The target is an MmoB/DmpM family protein from Nevskiaceae, possibly a single domain of it.

Target sequence: MSDVTSAIWKESHKVTAKLINGADAEAIAAVMSAAHPDLVVKDFGSYLALERERELIFRLADIAEELGHKFEVPDFLTVLASYTGQVDVQDDTVSITEFAA

Starting binder sequence: SSKKERERKARFRRIIRVMSIINHLIENEGPEYFAKLYSVKLSYLKGDMDAAIENAKKLLEAAEEVKDEEIRRKLRKAINELIELLEEEKNN

Computed backbone of the complex, before any changes:
């Protein structure tokens, strides 16, 4: 059994958000990068992937301010193409957190 | 009333949470499952409840072809719960 097989297993503590690339995704990435120095952002062309340990917490008022217009939970969920983690919604936040171990 | 608003918000949150459970279960399956789940999400967010329910039923059909028996059982359970929640949303 080689280390290559082990390397393809996902770490249980990382959460990811893959956002449909565009103005919304760019604003989200900008807000999140400014708030979280530990955030990893990868540009795959058609989507941006945001990755962090344990949690991603998206504060929609901050994103709306960056965009210069209204940006609500349904708008965010539309941009969120795929993810790893449990998605929970509140009035002004969307969180992606690791599933329980 | 504020009770109805709380119930509507709770159902919305439950629908999104159940979709995240399904997303986790299909994580290592083919990309067609993600496309089908995304179609349910988009239809639901647009308020097209007939399309959302139809798309969820198509996802259920696809889930029956998943080879891992335990994942297939969990997917069936989660997708059926999603359909029930979508039908409740349509009727309210």

Every structure and binding outcome here comes from computation, not from experiment.

Q: The first candidate is S20A/Y38S. In binder helix 1, S20 lies against target Y83, Q86 and V87 and hydrogen-bonds to the V87 backbone. In helix 2, Y38 rests on target A81 and hydrogen-bonds to the T78 backbone. How does it compare with the starting design?

A: Predicted affinity falls sharply, and the binder cannot be placed reliably on the target. Both original hydroxyl groups and an aromatic ring are gone, so lost hydrogen bonding and packing are plausible causes, though the pair cannot show which substitution matters more.

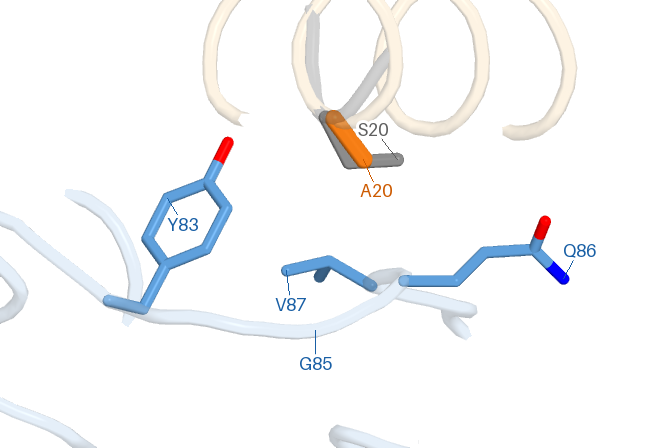
S20A overlaid on the earlier design's pose near target Y83, Q86 and V87, with the old side chain gray, the new one orange and target residues blue. Throughout, dashed lines are the polar contacts of just the one model drawn; only those that persist from model to model count as bonds in the text.

Q: Binder L45, in helix 2, sits against target P74 and L77. What does L45A do?

A: This candidate is predicted to bind far worse than the start, and its position on the target becomes uncertain. Alanine is probably too short to cover the nonpolar patch that leucine reaches.

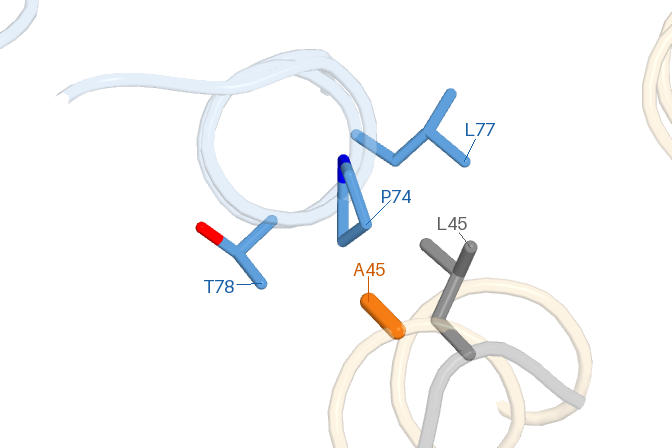
L45A beside target P74, L77 and T78.

Q: H24Y puts a larger ring in binder helix 1, where histidine leans on target F99. What follows?

A: Predicted affinity falls. Tyrosine still meets F99, so the contacts do not explain the drop. The smaller histidine may simply fit this spot better.

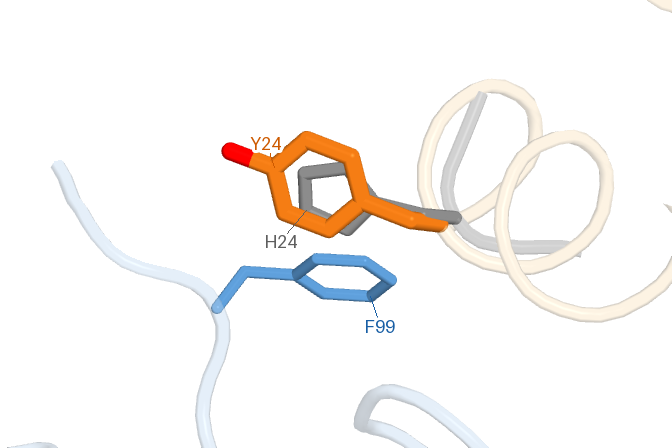
H24Y next to target F99.

Q: Binder R13, in helix 1, lies along target V89 and Q90 and forms a salt bridge with D91. How does R13M fare?

A: It is predicted to bind worse. Methionine keeps the V89 contact but loses Q90 and the salt bridge, and binder S20 no longer rests against target Y83. A nonpolar chain apparently replaces only part of arginine's role, leaving the acidic D91 without this charged partner.

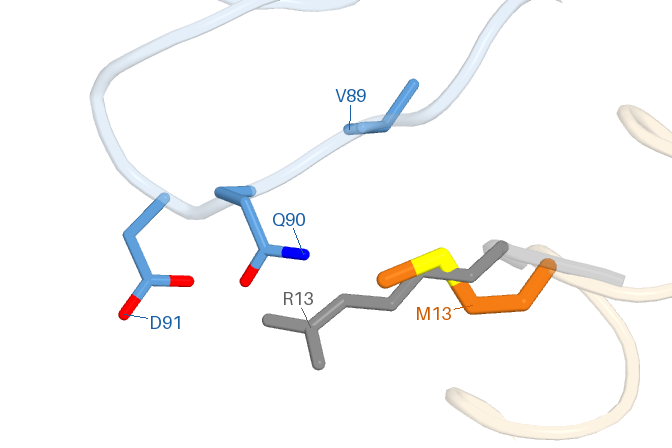
R13M with target V89, Q90 and D91.

Q: One helical turn earlier, binder K9 only grazes target D91. What is the effect of K9L?

A: Predicted affinity is essentially unchanged, and the starting design remains the current lead. Leucine makes no lasting contact with the target, which suggests that the lysine's glancing one contributes little.

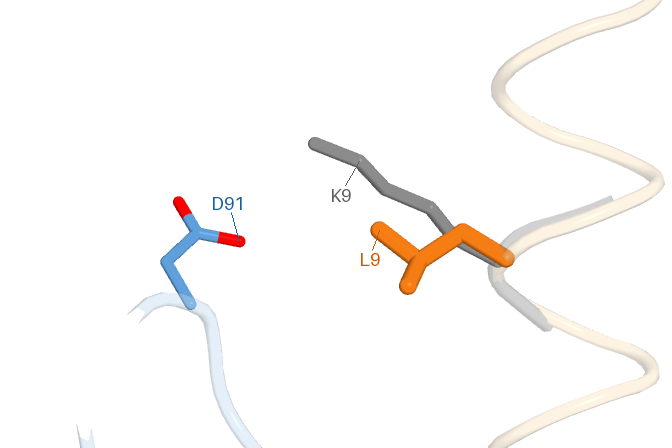
K9L near target D91.

Q: E27H/N28G alters the loop after binder helix 1, where neither residue is in steady contact with the target. What happens?

A: Predicted affinity rises, and this candidate becomes the current lead, carrying both substitutions forward. H27 just brushes target T84, while G28 stays out of contact, so the interface offers little explanation. Glycine tolerates backbone angles that most residues cannot, and it may ease the turn out of the helix.

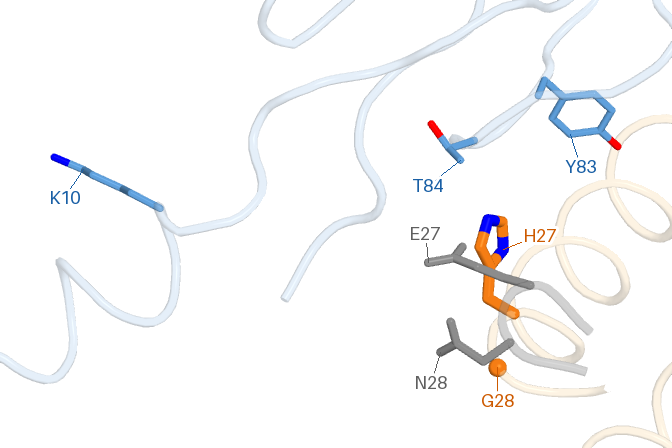
E27H/N28G with target K10, Y83 and T84.

Q: H27E restores glutamate at the binder loop position that brushes target T84, leaving G28 in place. How does it compare with the current lead?

A: The two are predicted to bind about equally well, so the lead keeps H27. Glutamate lightly touches target T84 and G85. Since undoing the histidine costs nothing evident, N28G is the likely source of the earlier gain.

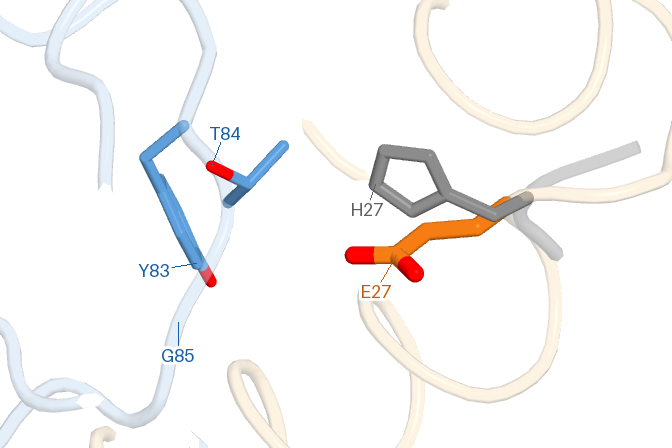
H27E near target Y83, T84 and G85.

Q: The next candidate is R13G/R17Y, in binder helix 1. In the current lead, R13 lies along target V89 and Q90, hydrogen-bonds to the V89 backbone and pairs with D91, while R17 forms a salt bridge with D88. What is the result?

A: Predicted affinity falls a long way. G13 loses touch with the target, Y17 settles against Q86, and binder I21 gains packing with F99. These new contacts seem a poor trade for the salt bridges to the target's aspartates. Glycine may also weaken the helix, and the two substitutions cannot be judged separately.

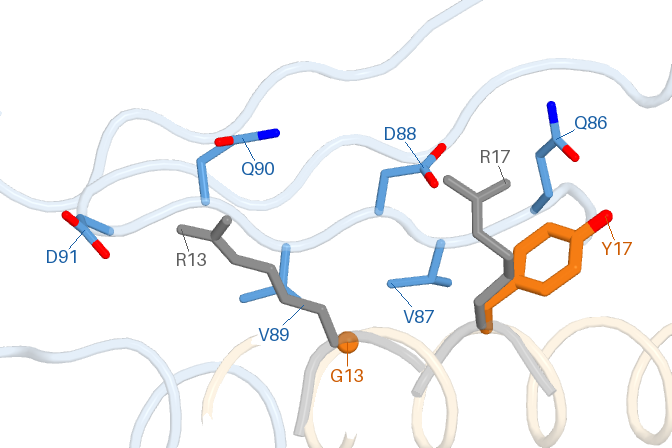
R13G/R17Y along target Q86 through D91.

Q: Y38M replaces the binder tyrosine that rests on target A81 and hydrogen-bonds to the T78 backbone. How does methionine do there?

A: The candidate is predicted to bind much worse, with no dependable binding arrangement. Methionine is sizeable and hydrophobic but has neither a flat ring nor a hydroxyl, so this site probably needs one or both. Losing Y38 could therefore be enough to account for the S20A/Y38S result.

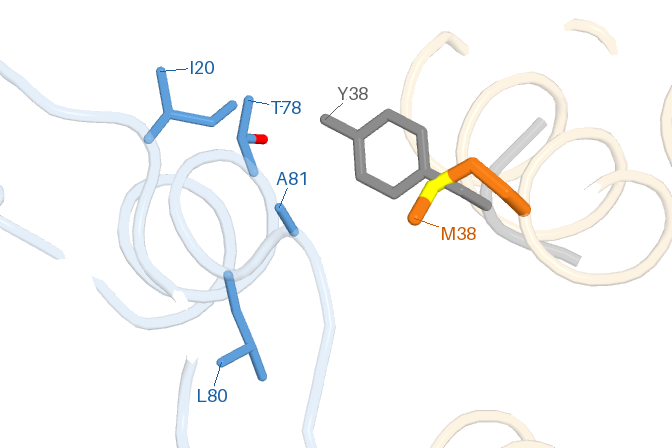
Y38M among target I20, T78, L80 and A81.

Q: Binder L86, in helix 4, has no regular contact with the target. What comes of L86F?

A: Predicted affinity holds about level, and the substitution is not kept. F86 also stays clear of the target. Elsewhere, binder R13 gains a hydrogen bond to target Q90 and binder F12 loses its packing with L77, shifts that may offset each other or matter little.

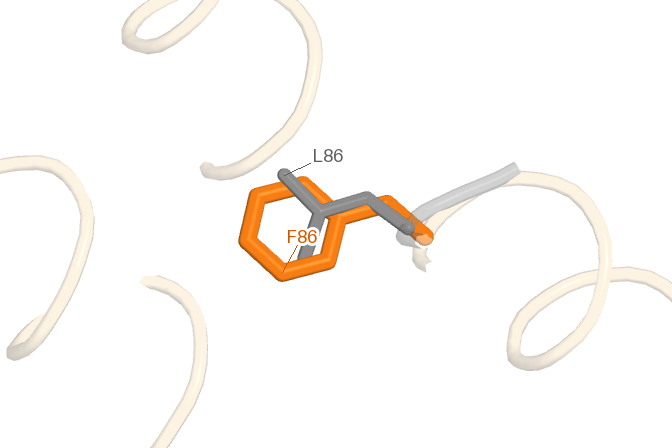
L86F, with no target residue close enough to draw.

Q: L42K puts a positive charge in binder helix 2, where leucine makes only light contact with target T78. What is the outcome?

A: Predicted affinity falls. Lysine keeps no steady contact with the target. So faint a lost contact hardly explains the result, but leucine may also support the neighbouring binder side chains that meet the target, a job less suited to a charged residue.

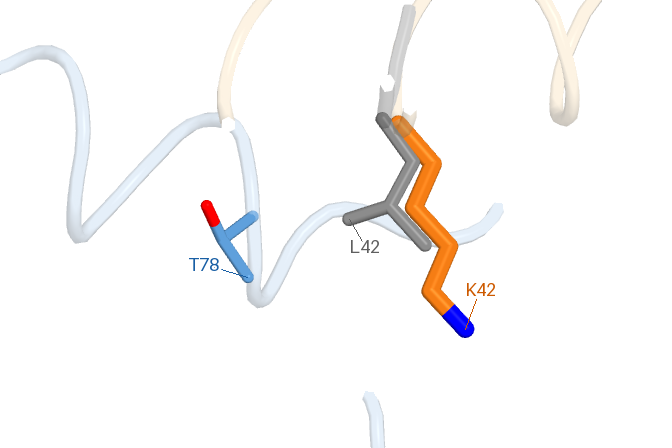
L42K near target T78.

Q: Binder N23, in helix 1, lies against target Y83 and hydrogen-bonds to its backbone. N23Q keeps the amide and adds one methylene. How does that play out?

A: The candidate is predicted to bind far worse, and no trustworthy complex emerges. Hydrogen bonds to a backbone demand precise distance and direction, so the longer side chain probably cannot place its amide where asparagine does.

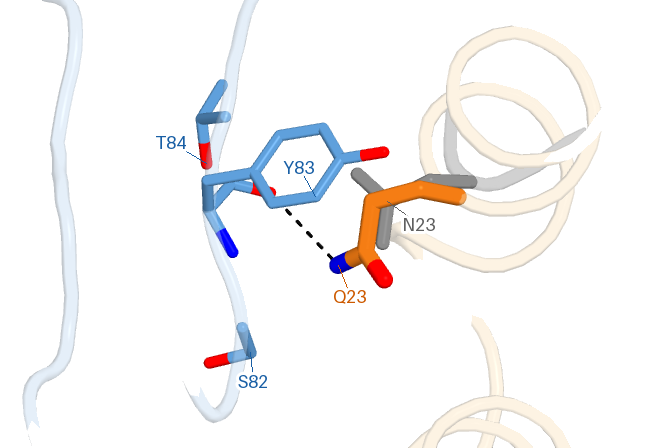
N23Q beside target S82, Y83 and T84.

Q: R13K/K41P changes both interface helices of the binder. R13 engages target V89, Q90 and D91, and K41, in helix 2, hydrogen-bonds to the backbone of target L77 and L80. What happens?

A: Predicted affinity falls steeply, leaving the binder's placement unresolved. Proline cannot donate lysine's hydrogen bonds and tends to disrupt helices, while K13 keeps the charge but lacks arginine's broad guanidinium group. Either could contribute, so this does not establish how lysine alone would do at position 13.

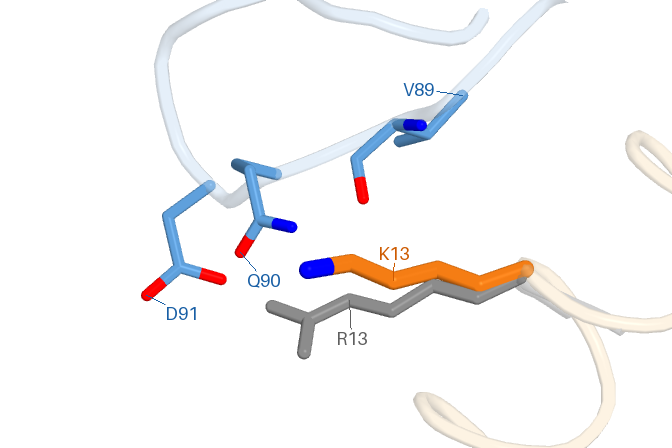
R13K overlaid on the earlier design's pose near target V89, Q90 and D91.

Q: L82V shortens a side chain in binder helix 4 that makes no sustained contact with the target. What does it do?

A: Predicted affinity rises, and the current lead now carries E27H/N28G/L82V. Valine does not engage the target either, so contacts cannot account for the gain. A small adjustment in how the binder's helices fit together is one possibility.

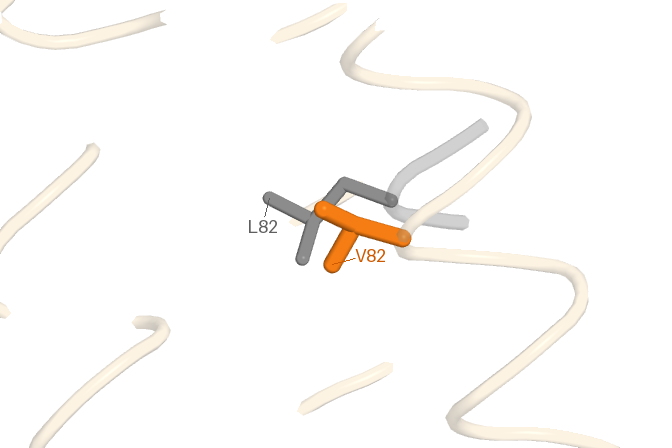
L82V, with no target residue within drawing range.

Q: In R13N/L45F, the binder arginine that meets target V89, Q90 and D91 gets shorter, and the leucine on target P74 and L77 gets bulkier. How does the pair fare?

A: It is predicted to bind much worse than the current lead, and the model finds no convincing way to seat it. Asparagine cannot form the D91 salt bridge, and phenylalanine may crowd the patch that leucine fits. Their separate costs are unknown.

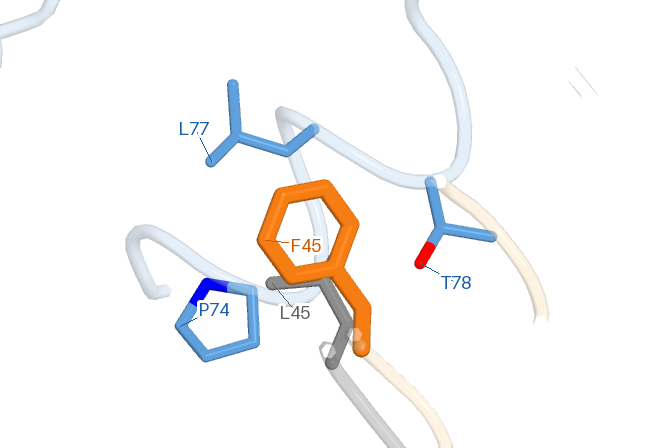
L45F beside target P74, L77 and T78.

Q: I21E/L42E places acids at two fringe positions of the binder: I21 in helix 1 grazes target F99, and L42 in helix 2 grazes T78. What follows?

A: A large fall in predicted affinity follows. E21 skims target Q86 and F99, while E42 has no stable contact. Neither gains a salt bridge to repay the cost of shedding water, and both may be repelled by this generally acidic target. Together with L42K, this hints that position 42 prefers a nonpolar residue to either charge, though I21E may share responsibility here.

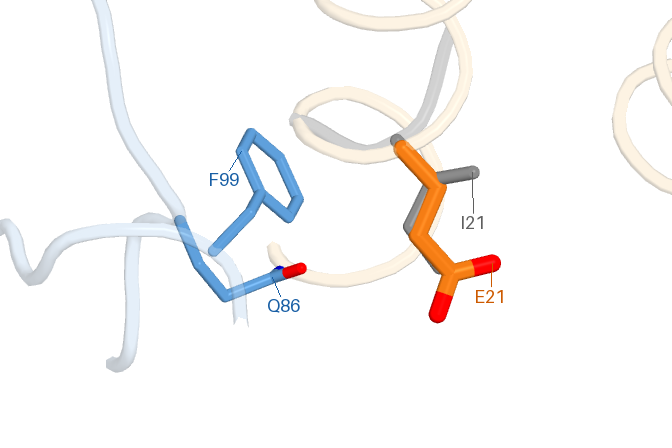
I21E near target Q86 and F99.

Q: R17Y/N23L replaces two polar residues in binder helix 1. R17 pairs with target D88, and N23 lies against Y83 and hydrogen-bonds to its backbone. What is the effect?

A: This candidate is predicted to bind far worse, and its contacts cannot be assigned with confidence. Tyrosine lacks the charge for D88, and leucine's side chain cannot hydrogen-bond. The result agrees with the sensitivity seen in N23Q, but R17Y has appeared only in pairs, so its own effect stays uncertain.

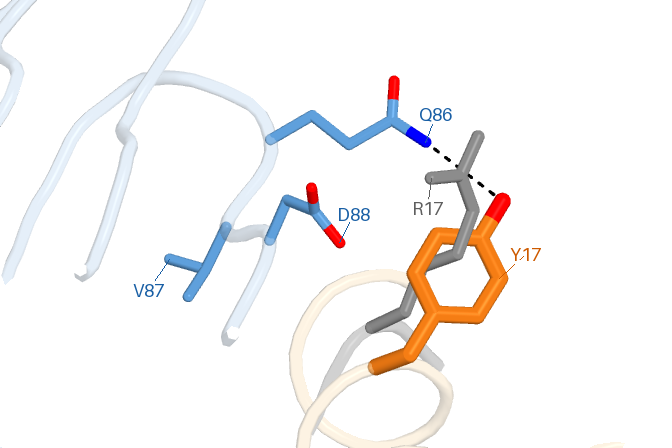
R17Y with target Q86, V87 and D88.

Q: Y38M/K41Y changes neighbours on binder helix 2. Y38 meets target A81 and the T78 backbone, while K41 rests on L77 and hydrogen-bonds to the L77 and L80 backbone. How does it do?

A: Predicted affinity falls heavily, with no well-defined complex. Y38M was already very costly alone, and a tyrosine one turn along does not rescue it. Y41 probably cannot reproduce the bonds made by lysine's amino group, but any added cost is masked.

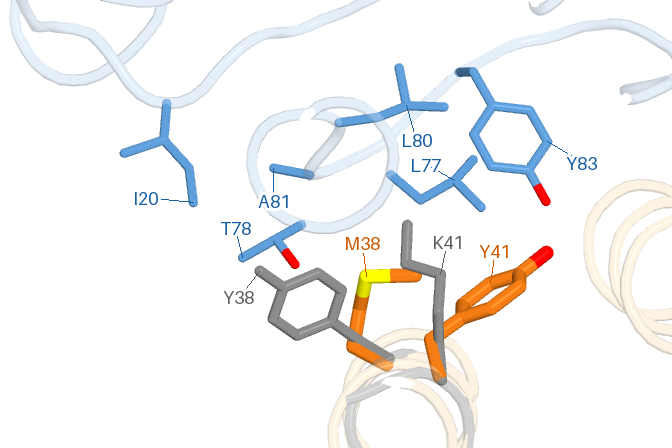
Y38M/K41Y overlaid on the earlier design's pose near target L77, T78, L80 and A81.

Q: F12L/L45A shrinks two hydrophobic binder residues. F12, in helix 1, covers target V73, L77 and V89, and L45 covers P74 and L77. What results?

A: The pair is predicted to bind much worse, and its docking is unreliable. Both substitutions take bulk from around target L77, plausibly leaving that patch poorly covered. L45A alone caused a large drop in the starting design, so the cost of F12L cannot be read from this.

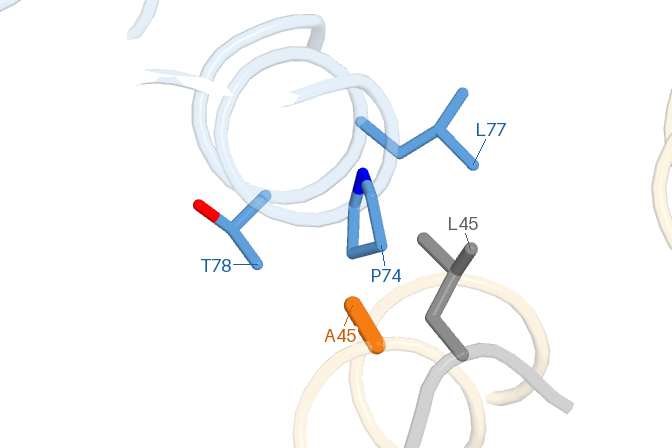
L45A with target P74, L77 and T78.

The best design overall is E27H/N28G/L82V, which has a confidently modelled interface and is predicted to bind far better than the start.

Final binder sequence: SSKKERERKARFRRIIRVMSIINHLIHGEGPEYFAKLYSVKLSYLKGDMDAAIENAKKLLEAAEEVKDEEIRRKLRKAINEVIELLEEEKNN

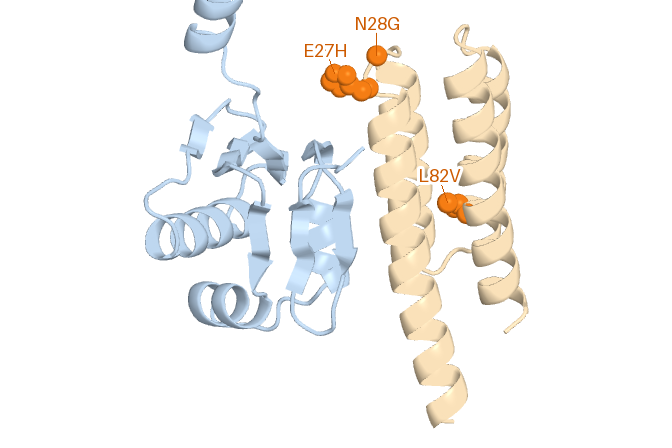
The whole final complex, with the target pale blue, the binder pale orange and the side chains that differ from the start as orange spheres.

Against this target, the predictions favor keeping the contact faces of binder helices 1 and 2 intact. The target's nonpolar surface at V73, P74, L77, V87 and V89 is covered by binder F12, I16 and L45, and calls for substantial hydrophobic side chains. The evidence is clearest for L45, while I16 is untested.

The target's exposed backbone appears to need well-placed hydrogen-bonding partners: binder Y38 for T78, N23 for Y83, K41 for L77 and L80, and S20 for V87. Single substitutions support tyrosine at 38 and asparagine at 23, whereas S20 and K41 were changed only in pairs. Positive charge suits the target's acidic edge, with binder R13 at D91 and, less certainly, R17 at D88. Binder K9 also pairs with D91 in the final model, although replacing it earlier made little difference. Beside target F99, histidine at binder position 24 is favored over tyrosine.

The predictions argue against shrinking L45, lengthening N23, giving up Y38 or R13, and putting charge at position 42, or at 21 and 42 together. The predicted gains come from outside the main contacts, with valine at binder position 82 and, most likely, glycine at 28.